# Shaping a minibinder for an HRDC domain-containing protein

The surface this binder covers is a helical patch on an HRDC domain-containing protein, where hydrophobic side chains lie among charged and polar ones. The binder is an 89-residue helical miniprotein. All structures and binding effects described here come from computer prediction, not from experiments.

Target sequence: MKCKVFRLRVDGEYQAEDEEHLNQFLEAVKVHQVHSAFVGAELNYWSVLIYYDEIVQEPVKDSINSALTSEIPLNSMQKKLFDILIKWRDTQAEYENLPAYVVCYNQWIREIVTMPVKTLEDFKKIKGFGERRIKKYGEQILKIMEVYQKIS

Starting binder: DKELEKLLKELIKELKERLKELNGENFSPKEIAKFYFETTIDFMAANTVAKFLMPKNDKKEQKKLKKLMKKAEKEWKAIIKKIKKLRKQ

Co-folded model of the target and the binder:
């Protein structure tokens, strides 16, 4: 059982952003309880306390570590790119205050580097990597891969 | 790494050119948002790769690359500050 606090600012421009951030979190965890309180005066926002459990099960469909085939090792370039994207993913999750798998599962990063993903449309070939993640992270992932390939 | 140094110098040059464009033209709110998005993606991607590929055994090269990264960040922040000003108009 874990807990996390969100702020939902009651300003039209920020409210939509804060709601989307909260919804992304709610979709990725098992919620047990929600408590909210309105905070007024200089700042108008809802303080939302959520008690939850992380969803421990990764998508097992097409997972290399759960498949009948042996692990396929990444070549040197793929391994370095995988490590770069893991660092990116962990940093992004920290900035957004989200569990790491909400941003991107390790197995999806493995698929990204081995396919390899070259276009936004290629992300659709990764089962479970939905339109929300493509819109939010797709261009950033592609740019990191492009930059790495350019200097490697 | 010389390729990493080249990457960072090219980024700094590109960011300076983008700042000049922002100072010289009228932009719609949609164009300003696109400018912000593309510039931030370019900076963050380069910064991420540079931090990962930072040479561990060459303190002289580390210092040079960190200086370039700081300069790129300064240019990026200047663009973001200009965008915030344009959005208030």
């Amino acid at each position: 059982m874990k807990c996390k606090v969100f702020r939902l600012r009651v300003d039209g421009e920020y409210q939509a952003e804060d709601e989307e951030h909260l919804n992304q979190f709610l979709e990725a965890v098992k919620v047990h309880q929600v408590h909210s309180a309105f905070v007024g005066a200089e700042l108008n926002y809802w303080s939302v306390l959520i008690y939850y459990d992380e969803i421990v099960q990764e998508p097992v469909k097409d997972s290399i570590n759960s498949a009948l085939t042996s692990e396929i090792p990444l070549n040197s370039m793929q391994k370095k790119l995988f490590d770069i994207l893991i660092k990116w993913r962990d940093t992004q999750a920290e900035y957004e205050n989200l569990p790491a798998y909400v941003v991107c599962y390790n197995q999806w990063i493995r698929e990204i580097v081995t396919m390899p993903v070259k276009t936004l449309e290629d992300f659709k070939k990764i089962k479970g990597f939905g339109e929300r993640r493509i819109k939010k992270y797709g261009e950033q992932i592609l740019k990191i891969m492009e930059v790495y390939q350019k200097i490697s | 790494d010389k390729e990493l140094e080249k990457l960072l110098k090219e980024l700094i040059k590109e960011l300076k050119e983008r700042l000049k464009e922002l100072n010289g033209e009228n932009f719609s709110p949609k164009e300003i948002a696109k400018f912000y998005f593309e510039t931030t993606i370019d900076f963050m991607a380069a910064n991420t790769v540079a931090k990962f590929l930072m040479p561990k055994n060459d303190k002289k090269e580390q210092k040079k690359l960190k200086k370039l990264m700081k300069k790129a960040e300064k240019e990026w922040k200047a663009i973001i500050k200009k965008i915030k000003k344009l959005r208030k108009q």

The target's hydrophobic residues here include I84, W88, I144, V147, Y148 and I151, bordered by K80, D83, K87, E139, Q140 and K143. The binder meets them mainly with helix 2, while its helix 1 reaches V147 and I151. Below, residues numbered 80 or higher are the target's, and lower ones are the binder's. Each candidate is built from the running best and compared with it, beginning with the starting binder.

## Candidate 1

Problem: What happens with E3M in helix 1 and I41E in helix 2?

Solution: The pair is predicted to be harmless, but offers no gain and is dropped. M3 rests against the target's I151, which E3 only grazed. E41 keeps isoleucine's contacts with E139 and Q140 but loses K143, and the binder shifts. A gain and a loss may cancel.

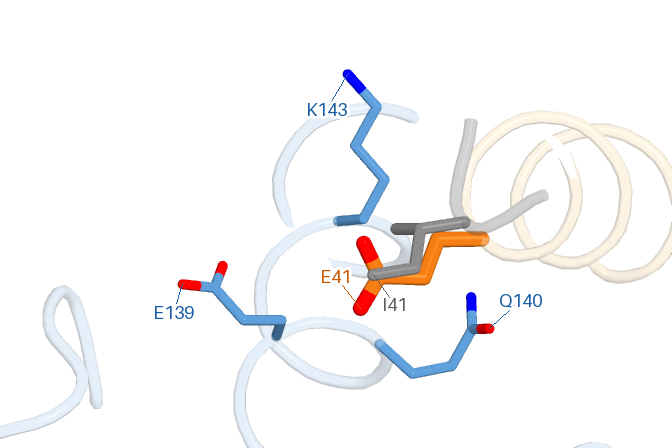
I41E beside E139, Q140 and K143, with the old side chain gray, the new one orange and target residues blue. These views use one predicted model apiece and draw its polar contacts as dashes; only those that persist from model to model count as bonds in the text.

## Candidate 2

Problem: How do two polar substitutions in helix 2, A45N and F52Q, fare?

Solution: Predicted binding is weaker, and the binder has no reliable placement. A45 lay against K143 and I144, and F52 against D83 and I84. Amides may suit those isoleucines poorly, though either change could be responsible.

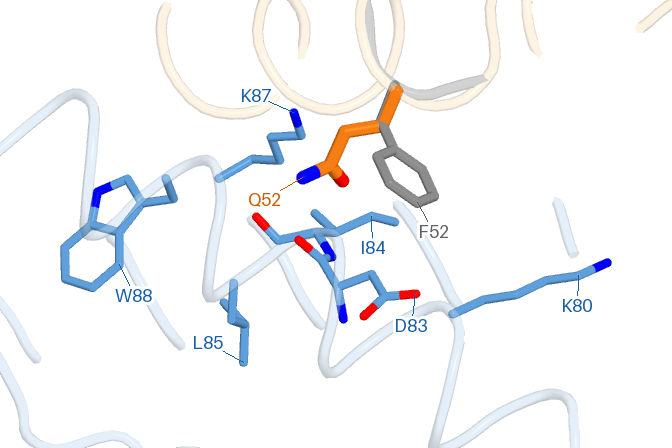
F52Q overlaid on the earlier pose, near target K80, D83, I84, L85, K87 and W88.

## Candidate 3

Problem: Does K9R in helix 1 matter?

Solution: Predicted binding is essentially unchanged, so K9 stays. The swap preserves the positive charge, and neither side chain steadily touches the target.

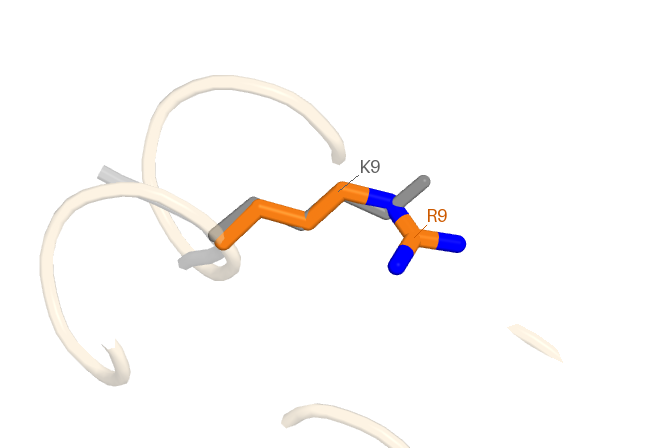
K9R, with no target residue close enough to draw.

## Candidate 4

Problem: What follows from combining E3Y with F52M?

Solution: The modelled interface deteriorates, leaving the binder's position uncertain. Tyrosine adds bulk where E3 skimmed I151, while methionine replaces the rigid ring against D83 and I84 with a flexible chain. Their effects cannot be separated.

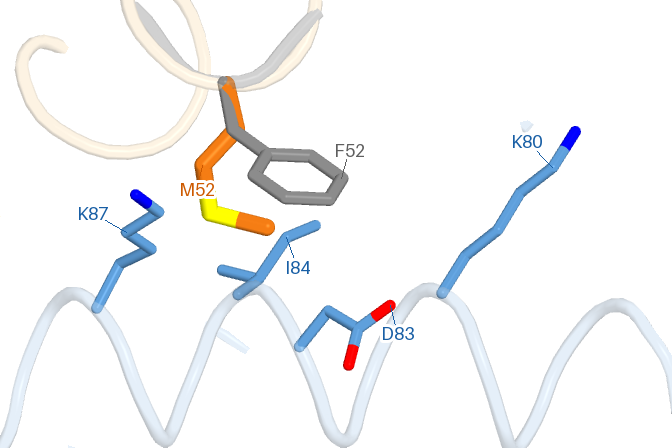
F52M overlaid on the earlier pose, near target K80, D83, I84 and K87.

## Candidate 5

Problem: What about A46K with F52L, both in helix 2?

Solution: This candidate is predicted to bind more weakly, with no dependable pose. A46 had no steady target contact. Leucine keeps position 52 greasy but may fit I84 differently, or the added lysine may be at fault.

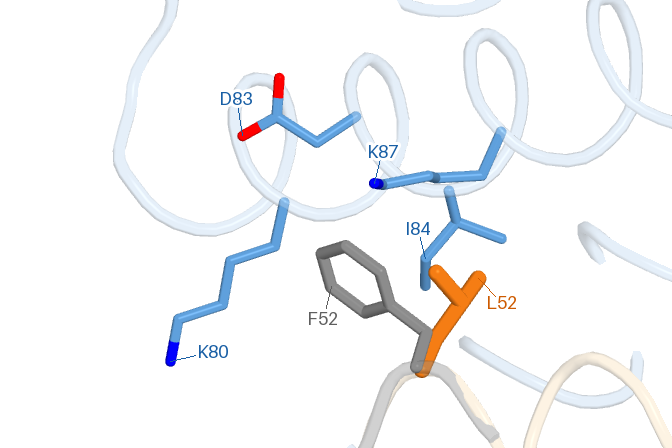
F52L overlaid on the earlier pose, near target K80, D83, I84 and K87.

## Candidate 6

Problem: What does E3F do alone?

Solution: It is predicted to be harmful, and the docking becomes uncertain. E3 only brushed I151. A phenyl ring could in principle cover that isoleucine, but may be too bulky and rigid here.

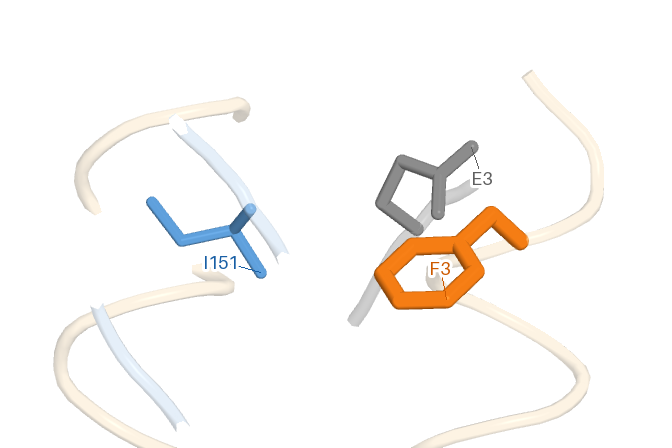
E3F beside target I151.

## Candidate 7

Problem: How does the binder respond to E3V and F52P?

Solution: Predicted binding weakens, and no clear arrangement emerges. Proline removes the ring against D83 and I84 and lacks a backbone hydrogen-bond donor, so it may distort helix 2. Valine, near I151, is also a modest helix former and could contribute.

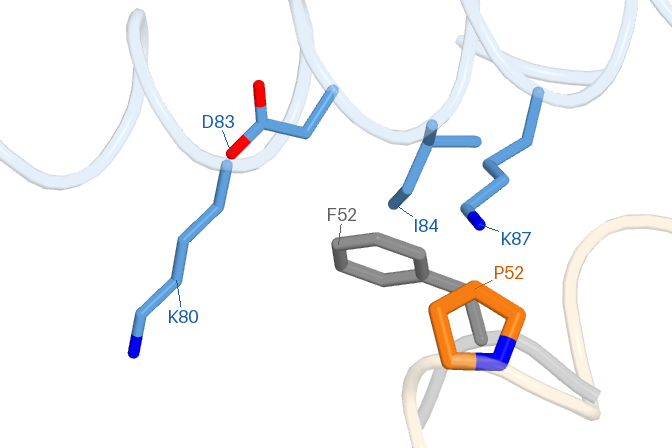
F52P overlaid on the earlier pose, near target K80, D83, I84 and K87.

## Candidate 8

Problem: What is the effect of D1I, in the loop at the binder's N terminus?

Solution: The change is predicted to be harmful, leaving no trustworthy pose. D1 had no steady target contact, so the contacts do not explain this.

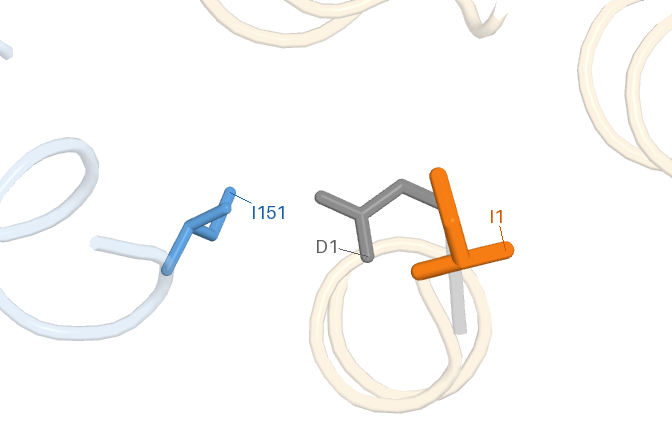
D1I with target I151.

## Candidate 9

Problem: Where does L4F in helix 1 lead?

Solution: It is predicted to be harmless, with no advantage, so L4 stays. F4 presses against I151, which leucine hardly reached, but L7 loses its contact there. One hydrophobic contact apparently replaces another.

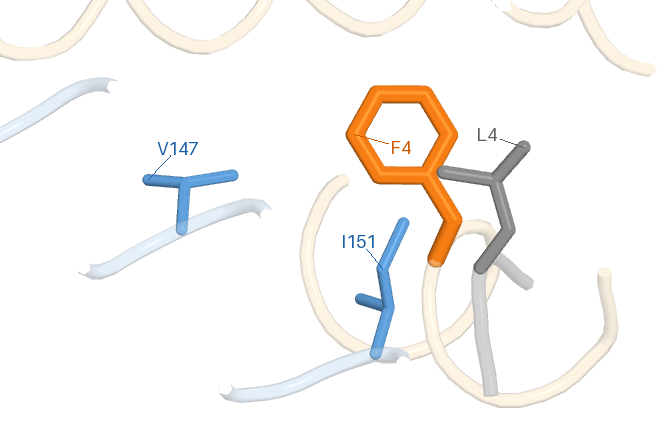
L4F near target V147 and I151.

## Candidate 10

Problem: What comes of F37W and A45V in helix 2?

Solution: The modelled interface deteriorates, and the binder cannot be placed with confidence. F37 just reached E139, while A45 nestled against K143 and I144. Both replacements are larger, so either might crowd the target.

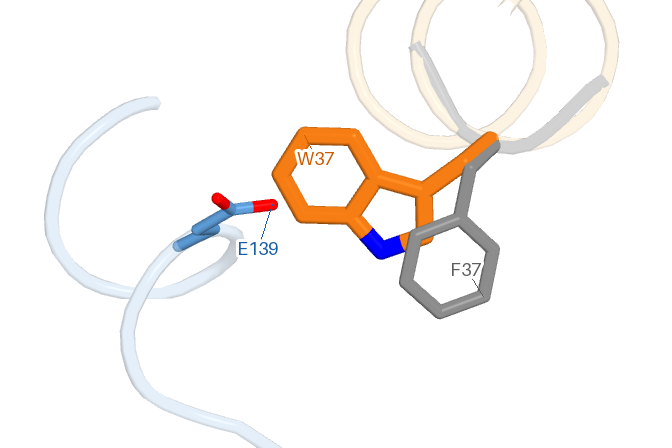
F37W overlaid on the earlier pose, near target E139.

## Candidate 11

Problem: How do E3D and A45R perform together?

Solution: They are predicted to be harmful, with the pose left unresolved. Aspartate shortens the acid near I151. Arginine brings bulk and positive charge to where alanine met I144 and the positive K143, a plausible but unisolated cause.

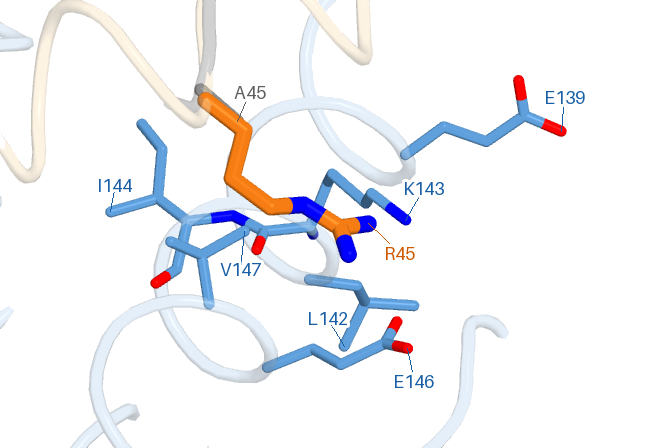
A45R overlaid on the earlier pose, near target E139, L142, K143, I144, E146 and V147.

## Candidate 12

Problem: What if D1E accompanies L7A in helix 1?

Solution: Predicted binding is weaker, and the docking is unreliable. L7 covered V147 and I151, which alanine probably cannot do. D1 made no steady contact, but D1I shows that its replacement can matter too.

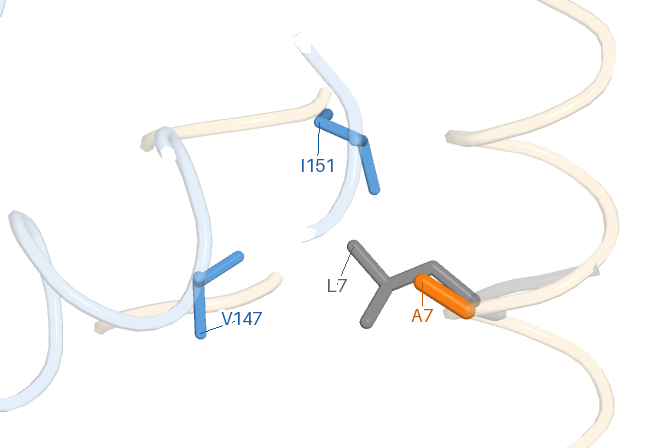
L7A overlaid on the earlier pose, near target V147 and I151.

## Candidate 13

Problem: What happens when L4F is paired with F52H?

Solution: The binder is predicted to bind more weakly and finds no settled position. L4F, beside I151, was tolerated alone, so suspicion falls on histidine, whose polar ring may suit I84 less than phenylalanine does.

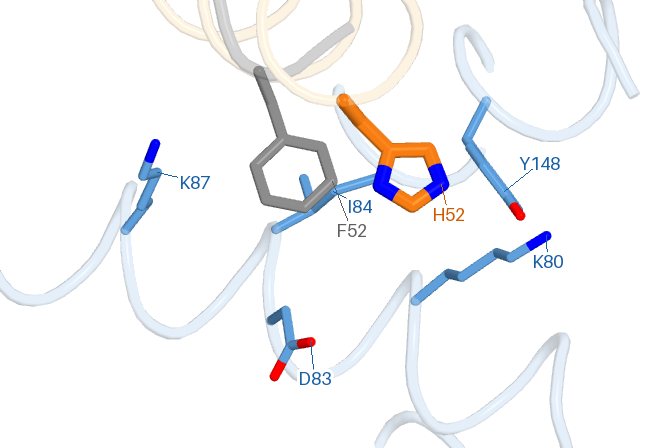
F52H near target K80, D83, I84, K87 and Y148.

## Candidate 14

Problem: How does D42I in helix 2 fare?

Solution: It is predicted to be harmful, and the pose becomes doubtful. D42 formed a salt bridge with the target's K143. Isoleucine cannot, and apparently supplies nothing adequate in exchange.

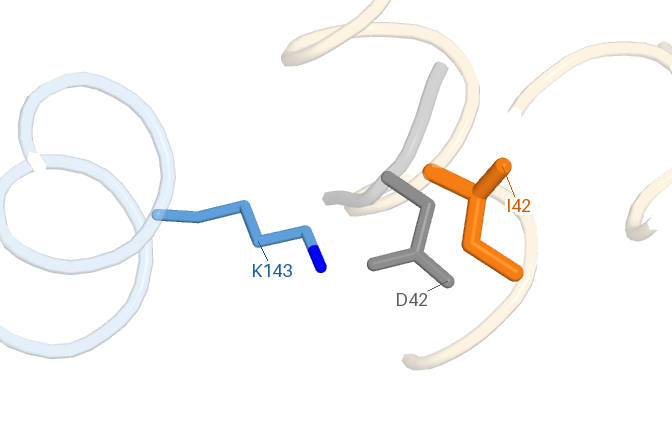
D42I overlaid on the earlier pose, near target K143.

## Candidate 15

Problem: And D42Y, together with W76Y in helix 3?

Solution: Predicted binding is stronger, making this the running best. The binder shifts, and Y42 lies against K143 and V147 in place of the salt bridge. Its ring may cover the lysine's hydrocarbon stem better than isoleucine could. Neither residue at 76 steadily touches the target, but an indirect contribution remains possible.

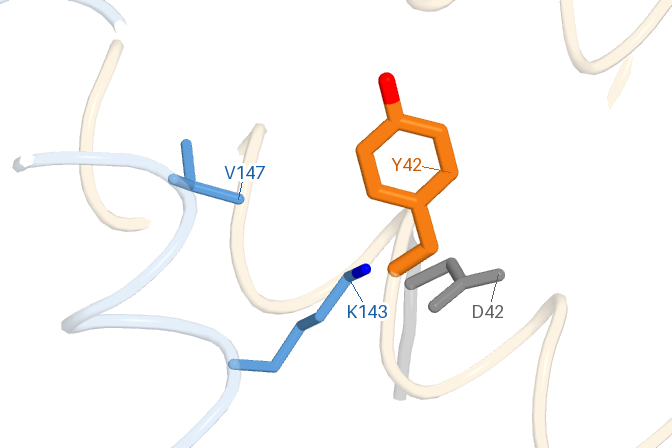
D42Y beside target K143 and V147.

## Candidate 16

Problem: What does E3A do in this background?

Solution: The candidate is predicted to bind much more tightly and becomes the running best. E3 had come to rest against I151, whereas A3 touches it only lightly, so added contact is not the explanation. Alanine may steady helix 1 and remove a charge from beside a hydrophobic residue, without phenylalanine's bulk.

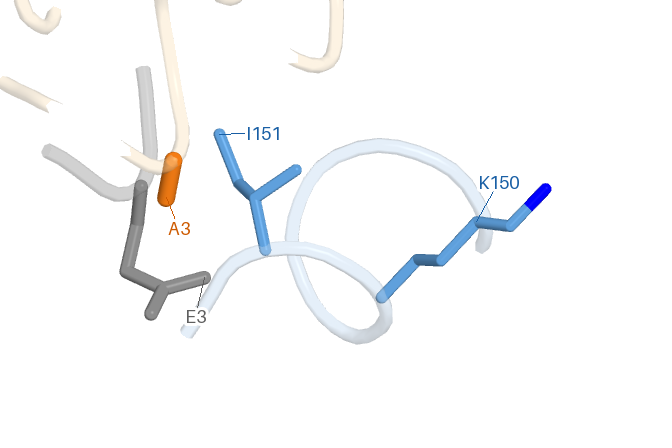
E3A near target K150 and I151.

## Candidate 17

Problem: What results from two valines in helix 2, I41V and F52V?

Solution: The modelled interface improves, and both changes are carried forward. V41 keeps Q140 and K143 but leaves E139. V52 keeps D83 and I84 and adds K87. T48 also gains K87, and V49 and L53 gain I84, although V49 loses Y148.

Smaller side chains may let the helix settle closer. The earlier replacements at 52 had different partner changes and a different background, so valine cannot take sole credit.

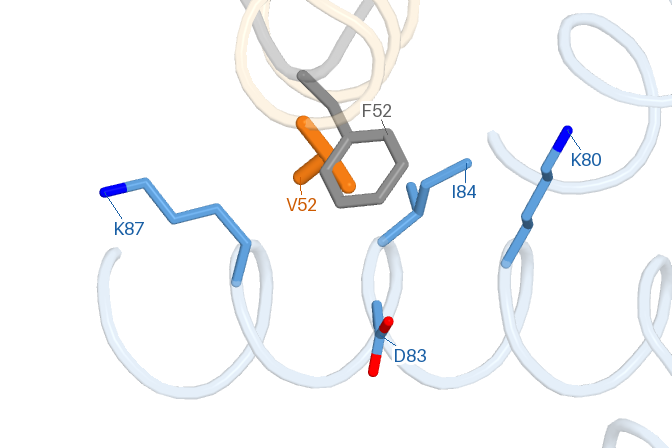
F52V near target K80, D83, I84 and K87.

## Candidate 18

Problem: What do Y42D and M44V do in helix 2?

Solution: Predicted binding is weaker, so the running best stands. D42 restores the salt bridge with K143. M44 reached W88, Q140 and I144, but the shorter valine only skims the first two. L4 and V49 gain I151 and T48 gains I84, while L7 loses I151. Losing methionine's reach, tyrosine's ring or both probably outweighs the gains.

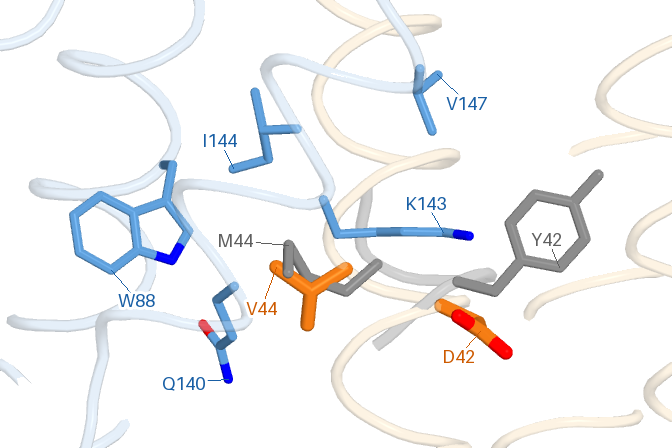
M44V and Y42D near target W88, Q140, K143, I144 and V147.

## The overall best design

Candidate 17 is the best design, carrying E3A, I41V, D42Y, F52V and W76Y. It is predicted to bind much more tightly than the starting binder, with a confidently modelled interface.

Final binder: DKALEKLLKELIKELKERLKELNGENFSPKEIAKFYFETTVYFMAANTVAKVLMPKNDKKEQKKLKKLMKKAEKEYKAIIKKIKKLRKQ

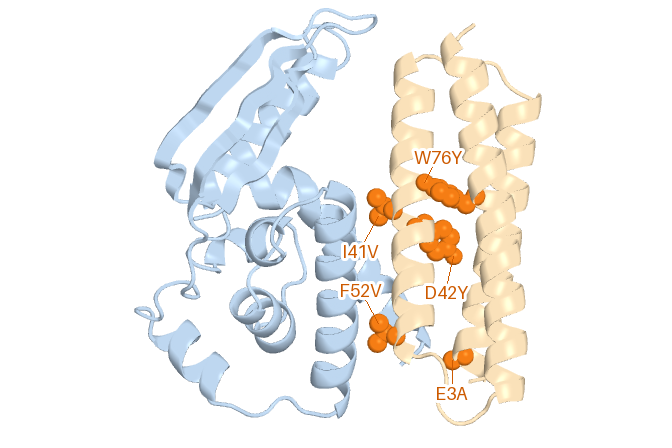
The final complex, with the target pale blue, the binder pale orange and side chains that differ from the start as orange spheres.

## What this target wants

The predictions favor a largely uncharged face on the binder's helix 2. Long, hydrophobic M44 reaches the target's W88, Q140 and I144, and small A45 fits against K143 and I144. T48 meets K87 and W88, while hydrophobic V49, V52 and L53 surround I84 and extend to V147 and Y148. Compact V41 and aromatic Y42 flank K143, with no salt bridge required from position 42, and F37 touches E139.

On helix 1, they favor hydrophobic L7 against V147 and I151, and a small alanine at position 3, the clearest single gain.

The predictions argue against phenylalanine at 3 and isoleucine at 1 or 42. More tentatively, because these changes came in pairs, they discourage enlarging A45, shortening L7 or M44, and placing a polar residue or proline at 52.